# Reading a Nanobody Interface, One Edit at a Time

Look first at the surface this binder covers: a greasy patch built from strand and loop residues, with charged side chains of both signs around it. It belongs to a host attachment protein from Bacteroidota, and the sequence shown may be only one domain of it. The binder is a nanobody, a single antibody domain that reaches its target mostly through three loops, CDR1, CDR2 and CDR3.

Target sequence: MRKRVGIWLDFNEANIIELGAGGKKDVKITTVPSGIEHYHPKGGARSKTPYGPMDQMSEKTYLERRKAQEKAYFKKLMEAVKDADDLFIFGPAEAREGLEKAIRANNNFRPRLWGSERVDYITQNQKVAKVRDFFSERNIF

Starting binder sequence: QVQLQESGGGLVQAGGSLRLSCAASGSTAGILTMGWYRQAPGKQREFVAISALGGSRYAGSVKGRFTISRDNAKNTVYLQMNSLEPEDTAVYYCNVRQGDDRYWGQGTQVTVSA

In silico complex, binder last:
């Protein structure tokens, strides 16, 4: 049985959904936090508190840090699914496109990427259903 | 919107070879998979071969005889069909997946005579 994996992701977290060989209940879900810091200018505007101004880093430094965090996030996801045979990714456009780009750039990434679809925020059950539907095509998966 | 144009079909004797081409045009950015399906008269359409990132997959009936390849600069997928058998007679359809959308060509006839 080929290891079939779907990843729903945004810039807050990813849900790695592995389909098992058994029935509909044979699904493993792992949540991977992105580790990405979110820019909060309102938080930085609290300069009167002893701890408030930590959000006052320059926009340039924040953007460079954010770019590195995104790269680390995609690397972590690729490592987490490196043993998959077949991969489907879905979610909001920016995070999903970033992961797709990271996969395209890595010649050593072994899972076969079959789909990359824009999907906004949906429930966990809907994410599982999406993955099952994607891998339902007979004779391919 | 993606438009697909297949070519390369025809009549060939058993044991012979053909190479199918499918060129994608229009809004082709983000095309992920390109592949081939076929439909014989009176039968359901069946999977033949597909090219994805990281590799390709083949139907068992064509494995070892057919080879799929892509030219990404031309947005074109090819199907090299060797050791053709009469059972390979069908209309061959190109399929492309781009995000949520699947696109199909009009088909090209392959006829393998005994």
């Amino acid at each position: 049985m080929r290891k079939r994996v779907g990843i729903w992701l945004d810039f807050n977290e990813a849900n790695i959904i592995e389909l098992g060989a058994g029935g509909k209940k044979d699904v493993k879900i792992t949540t991977v936090p992105s580790g990405i810091e979110h820019y909060h200018p309102k938080g930085g505007a609290r300069s009167k508190t002893p701890y408030g101004p930590m959000d006052q880093m320059s926009e340039k430094t924040y953007l460079e840090r954010r770019k590195a965090q995104e790269k680390a996030y995609f690397k972590k996801l690729m490592e987490a699914v490196k043993d998959a045979d077949d991969l489907f990714i879905f979610g909001p456009a920016e995070a999903r496109e970033g992961l797709e780009k990271a996969i395209r750039a890595n010649n050593n990434f072994r899972p076969r990427l079959w789909g990359s679809e824009r999907v906004d925020y949906i429930t966990q059950n809907q994410k599982v259903a999406k993955v099952r539907d994607f891998f339902s095509e007979r004779n391919i998966f | 919107q993606v438009q697909l144009q297949e070519s390369g079909g025809g009549l060939v004797q058993a044991g012979g070879s053909l190479r199918l081409s499918c060129a994608a045009s229009g809004s082709t950015a983000g095309i992920l998979t390109m592949g081939w399906y076929r439909q014989a008269p009176g039968k359901q359409r069946e999977f033949v071969a597909i090219s994805a990132l990281g590799g390709s997959r083949y139907a068992g009936s064509v494995k070892g005889r057919f080879t799929i390849s892509r030219d990404n600069a031309k947005n074109t997928v090819y199907l090299q069909m060797n050791s053709l058998e009469p059972e390979d007679t069908a209309v061959y359809y190109c399929n492309v997946r781009q995000g949520d959308d699947r696109y199909w060509g009009q088909g090209t006839q392959v006829t393998v005579s005994a």

Numbering is sequential along each chain shown, so it won't match standard antibody schemes. Structures and outcomes alike are computed, not measured: a model predicts each complex, and the call on binding rests on how it scores the interface.

In the starting model, the target's Trp114 takes contacts from the binder's Thr33, Ile50, Ala52 and Arg57. The target's Leu113 meets the binder's Leu32 and Leu53, and its Ile140 meets Phe47 and Arg57. Around these lie charged target residues, among them Arg2, Asp86, Arg104 and Glu117. Keep that mixture in mind as we question each variant. The incumbent, for now, is the starting design.

## Gly55Leu

Binder residue Gly55 sits in CDR2, where it only grazes the target's Arg112. The edit puts a greasy, branched side chain where there was none. Does the variant gain or lose affinity for the target?

Result: it is predicted to lose affinity, by a large margin. The model finds no placement it trusts, so there are no new contacts to read. A likely reason is size: the spot may have little room for a side chain. The incumbent stays.

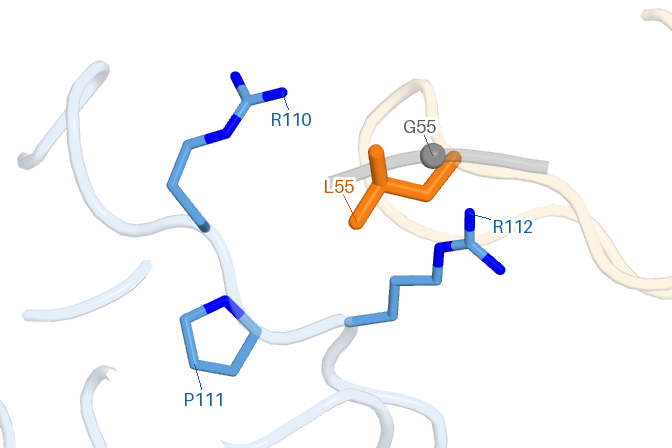
The Gly55Leu close-up shows the old side chain in gray, the new one in orange, and the target's Arg110, Pro111 and Arg112 in blue. Dashes in these pictures mark polar contacts in a single prediction; only those that persist from model to model count as bonds in the text.

## Arg97Thr

Arg97, in the binder's CDR3, forms a salt bridge with the target's Glu117. Threonine is shorter and carries no charge. If you tried this edit, what would you anticipate for binding?

Result: a decline, plain in size, is the prediction. Again the model offers no reliable pose. The probable cause is the lost positive charge, which leaves Glu117 without its partner. The incumbent stays.

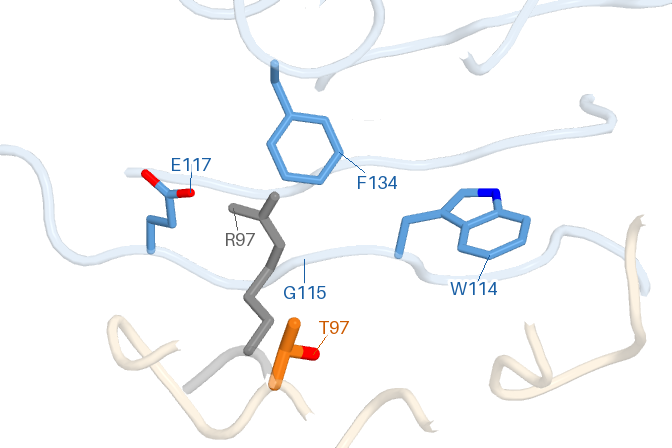
The Arg97Thr close-up includes the target's Trp114, Gly115, Glu117 and Phe134.

## Leu32Phe

Leu32 lies in CDR1 and rests against the target's Leu113, Gly115 and Ser116. Phenylalanine is also greasy, but larger, with a flat aromatic ring. Does this variant retain less affinity than the incumbent?

Result: yes, it is expected to retain far less. No dependable pose emerges. Since both residues are greasy, the extra bulk is the likelier problem. The incumbent stays.

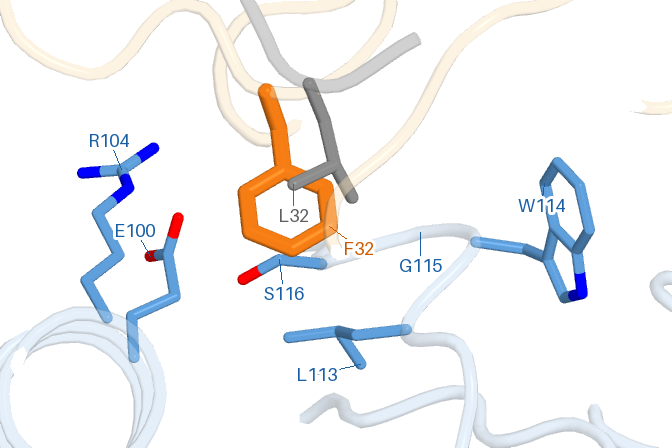
The Leu32Phe close-up includes the target's Glu100, Arg104, Leu113, Trp114, Gly115 and Ser116.

## Arg57Pro

Arg57, in CDR2, is a busy residue. It lies against the target's Arg2, Trp114 and Ile140, makes a salt bridge with Asp86, and its side chain hydrogen-bonds to the backbone of Ile140. It also sits close to Arg2, which has the same charge. Following the edit to proline, how does the binder compare with the incumbent?

Result: it is predicted to bind much worse. The model cannot settle the complex with any confidence. Proline changes charge, length and flexibility all at once, so one variant cannot separate them; its short, rigid ring is a plausible culprit. The incumbent stays.

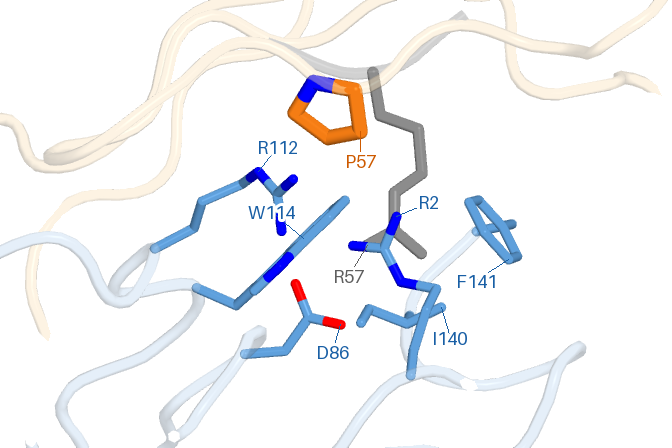
The Arg57Pro close-up includes the target's Arg2, Asp86, Arg112, Trp114, Ile140 and Phe141.

## Asp100Tyr

Asp100 is in the binder's CDR3, near the target's Glu117. Both are negative, so they should repel. Tyrosine removes the charge and adds a large aromatic ring. Does affinity rise or fall?

Result: it falls steeply, according to the prediction. There is no trustworthy pose. Removing the charge ought to help, so the bulk of the ring is the more likely trouble. The incumbent stays.

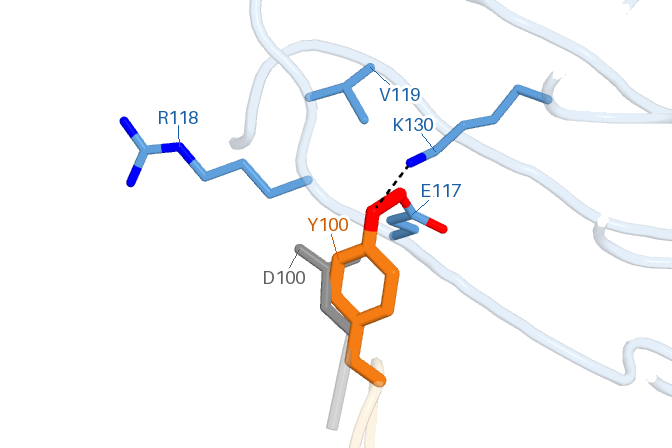
The Asp100Tyr close-up includes the target's Glu117, Arg118, Val119 and Lys130.

## Asp100Asn

Here is the same residue, with the same uncomfortable neighbor in the target's Glu117. Asparagine is nearly the size of aspartate, but neutral. What outcome would you anticipate this time?

Result: an improvement, a plain one, is predicted. Asn100 now packs against Glu117, and its side chain hydrogen-bonds to the backbone of the target's Arg118. Elsewhere, the binder's Arg57 gives up its salt bridge with Asp86. The gain probably comes from easing the repulsion without adding bulk. This variant becomes the incumbent, and Asp100Asn is carried forward.

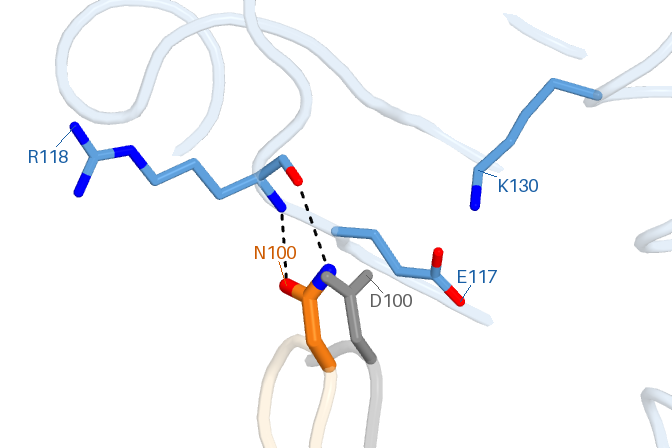
The Asp100Asn close-up includes the target's Glu117, Arg118 and Lys130.

## Leu32Phe, a second look

With Asn100 in place, Leu32 touches the target's Leu113, Trp114, Gly115 and Ser116. The edit is one we have seen, but the background is new. Does the variant hold less affinity than the incumbent?

Result: yes, far less, by the model's estimate. Once more, no confident arrangement appears. The larger ring seems as unwelcome here as it was in the starting design. The incumbent stays.

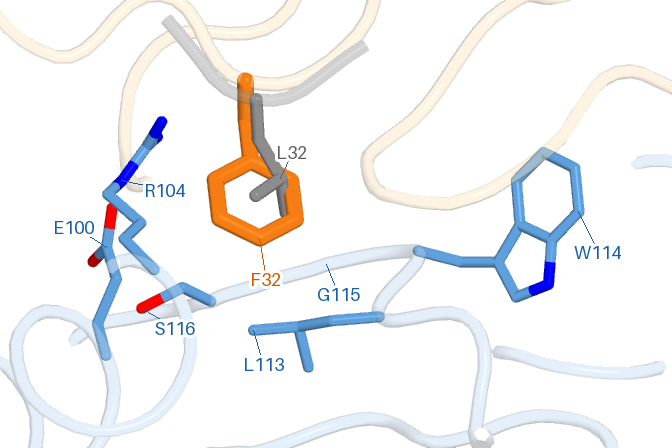
This second Leu32Phe close-up includes the target's Glu100, Arg104, Leu113, Trp114, Gly115 and Ser116.

## Gly55Asn

Back to CDR2, where Gly55 still makes only slight contact with the target's Arg112. Asparagine is smaller than leucine, and polar. How does this variant compare with the incumbent?

Result: it is expected to bind much worse. This time there are contacts to inspect. Asn55 does pack against Arg112, and the binder's Arg97 gains a contact with the target's Phe134, while Leu53 loses a backbone-to-backbone hydrogen bond with the target's Leu113. These changes do not clearly account for so large a drop, though a side chain at 55 may again be the burden. The incumbent stays.

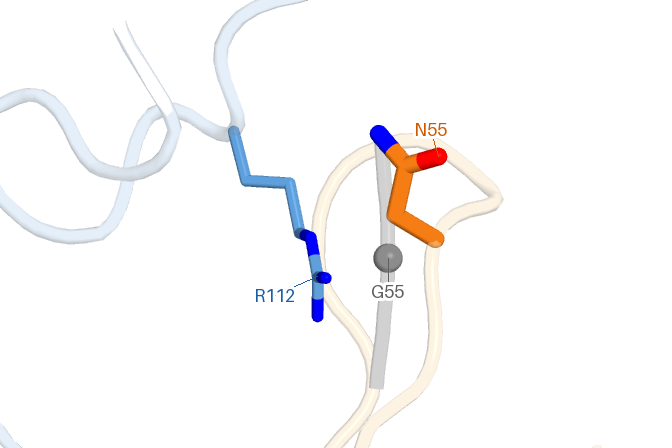
The Gly55Asn close-up includes the target's Arg112.

## Gly55Val

The same glycine, with the same faint touch on the target's Arg112, now becomes valine: greasy, and more compact than leucine. Gain or loss?

Result: a large loss of affinity is predicted, with no pose the model stands behind. Greasy or polar, every side chain tried here fares badly, which fits a shortage of space. The incumbent stays.

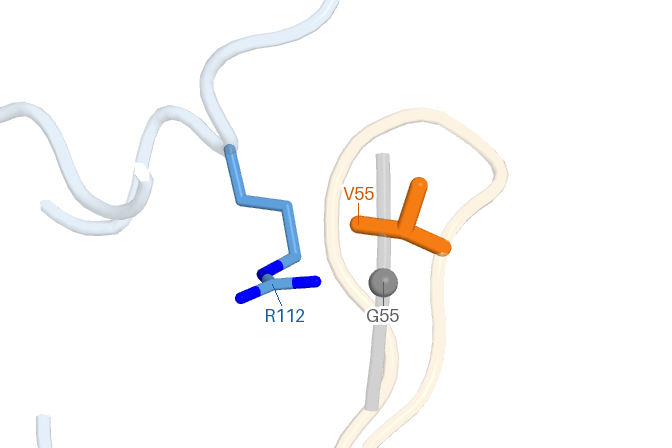
The Gly55Val close-up includes the target's Arg112.

## Arg97Gln

In the incumbent, Arg97 keeps its salt bridge with the target's Glu117 and also hydrogen-bonds to the backbone of Asn139. Glutamine is fairly long and polar, but neutral. What would you anticipate?

Result: a marked decline is forecast. Gln97 forms a hydrogen bond with the target's Arg138, but the salt bridge is gone. Polarity without positive charge appears to be a poor substitute opposite Glu117. The incumbent stays.

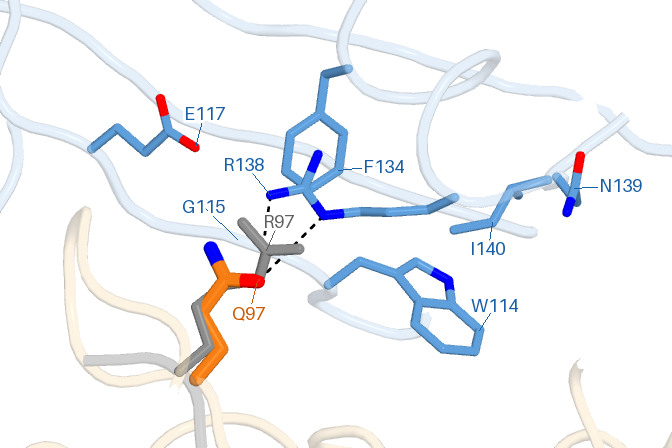
The Arg97Gln close-up includes the target's Trp114, Gly115, Glu117, Phe134, Arg138, Asn139 and Ile140.

## Ala52Ser

Ala52, in CDR2, rests on the target's Trp114. Serine is only slightly larger and adds a hydroxyl group. Does the variant hold less affinity than the incumbent?

Result: no, it is predicted to hold plainly more. Ser52 stays against Trp114, and its side chain adds a hydrogen bond to the backbone of the target's Leu113. Leu53 loses its own backbone hydrogen bond to Leu113, evidently a tolerable price. The likely benefit is a polar contact gained at little cost in size. Ala52Ser joins Asp100Asn in the new incumbent.

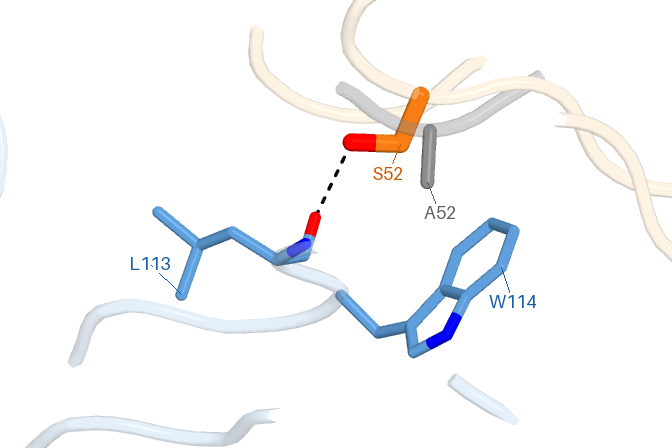
The Ala52Ser close-up includes the target's Leu113 and Trp114.

## Gly54Arg

Gly54 is the binder's CDR2 neighbor of Gly55, and it has no steady contact with the target. Arginine brings length and positive charge. How does this variant measure up to the incumbent?

Result: it should bind much worse, by prediction. No reliable pose comes back, and the old residue's contacts cannot explain the drop. A long, charged side chain may simply be hard to accommodate. The incumbent stays.

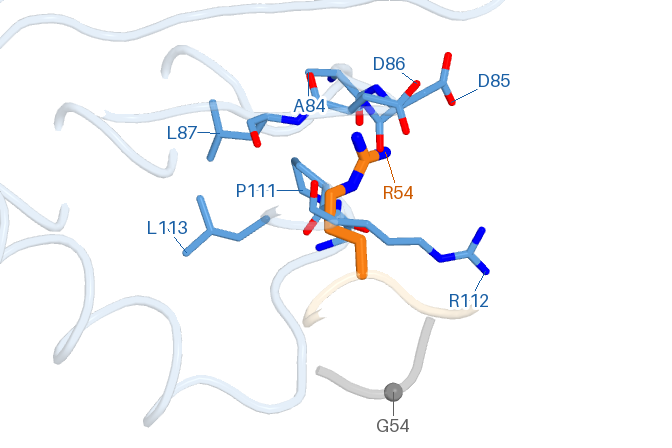
The Gly54Arg close-up lays the variant onto the earlier design's pose, with the target's Ala84, Asp85, Asp86, Leu87, Arg110, Pro111, Arg112 and Leu113.

## Ser52Met

Ser52 now packs on the target's Trp114 and hydrogen-bonds to the backbone of Leu113. Methionine offers a longer, greasier side chain. Does affinity go up or down?

Result: down, and far down, in the model's view. The variant yields no pose worth reading. Methionine is bulkier and lacks the hydroxyl, and either difference could matter. The incumbent stays.

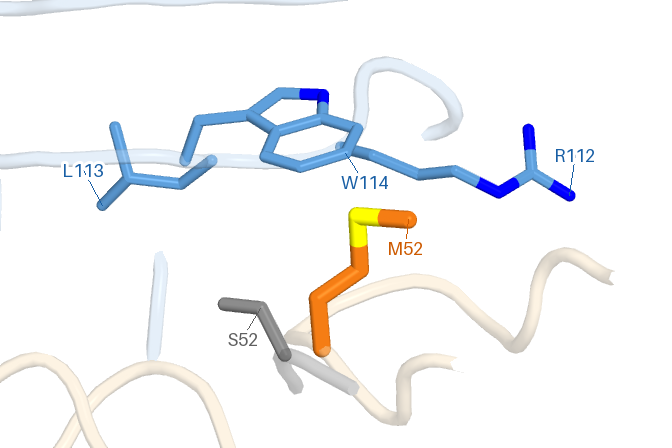
The Ser52Met close-up includes the target's Arg112, Leu113 and Trp114.

## Arg97Trp

Arg97 still bridges to the target's Glu117, and now also packs on Phe141. Tryptophan could offer a broad aromatic surface, but no charge. What do you anticipate for binding?

Result: a large decline, as computed, again without a confident pose. As with threonine and glutamine, the missing positive charge is the most economical explanation. The incumbent stays.

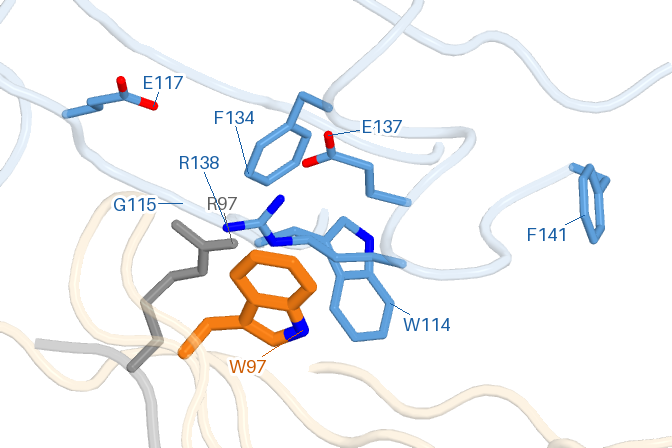
The Arg97Trp close-up includes the target's Trp114, Gly115, Glu117, Phe134, Glu137, Arg138 and Phe141.

## Arg57Leu

In this incumbent, Arg57 packs on the target's Trp114 and Phe141, still near the like-charged Arg2. Its salt bridge with Asp86 is already gone. Leucine is greasy, flexible and neutral. Does the variant retain less affinity than the incumbent?

Result: no, it is predicted to retain more, a plain gain. Leu57 keeps the contacts with both Trp114 and Phe141. Shedding a charge that faced Arg2, while keeping a greasy surface, probably helps. Arg57Leu is carried forward.

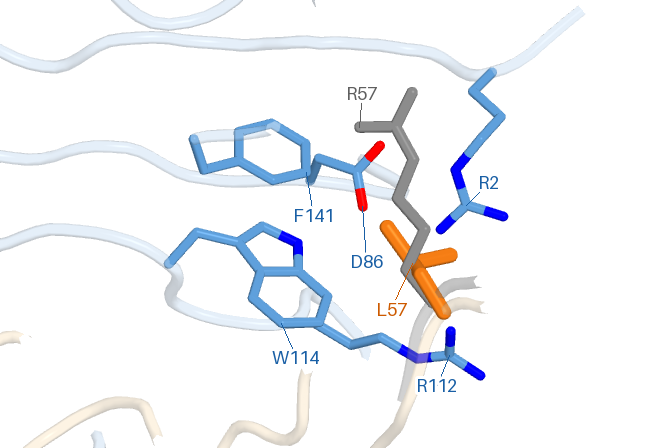
The Arg57Leu close-up includes the target's Arg2, Asp86, Arg112, Trp114 and Phe141.

## The design we end with

The best design overall is the last incumbent, Ala52Ser/Arg57Leu/Asp100Asn. It is predicted to bind far better than the starting design, and the model is confident of its interface.

Final binder sequence: QVQLQESGGGLVQAGGSLRLSCAASGSTAGILTMGWYRQAPGKQREFVAISSLGGSLYAGSVKGRFTISRDNAKNTVYLQMNSLEPEDTAVYYCNVRQGNDRYWGQGTQVTVSA

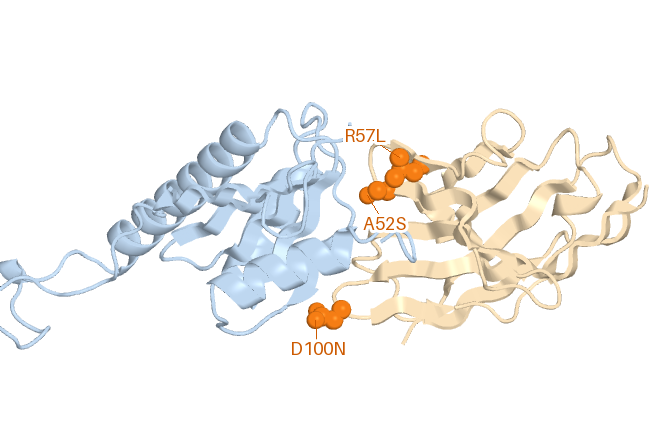
The whole final complex has the target in pale blue and the binder in pale orange, with the side chains that differ from the start as orange spheres.

## What this target wants from a binder

The target's Trp114 is the center of the interface. In the final model it meets the binder's Leu32, Thr33, Ile50, Ser52 and Leu57, so the predictions favor modest side chains gathered around it. Position 32 favors leucine; phenylalanine is predicted to fail in both backgrounds tried. Position 52 favors something small with a hydroxyl, and a long greasy chain is best avoided. Position 57 favors a flexible, greasy, uncharged side chain, not proline.

Facing the target's Glu117, the two CDR3 positions have different needs. Position 97 favors arginine's positive charge, since all three neutral replacements are predicted to weaken binding; lysine remains untested. Position 100 favors a small, neutral, polar residue such as asparagine. A negative charge there invites repulsion, and a large ring does worse still.

At position 55, keep glycine: leucine, asparagine and valine all bring large predicted losses. Position 54 also looks best as glycine, though arginine alone was tried.

Two cautions remain. Each favorable edit was judged singly, but the later two only on top of earlier ones, so their value in the starting design is unknown. And a new contact is no guarantee: Asn55 and Gln97 each gained one, and both variants are still predicted to bind much worse.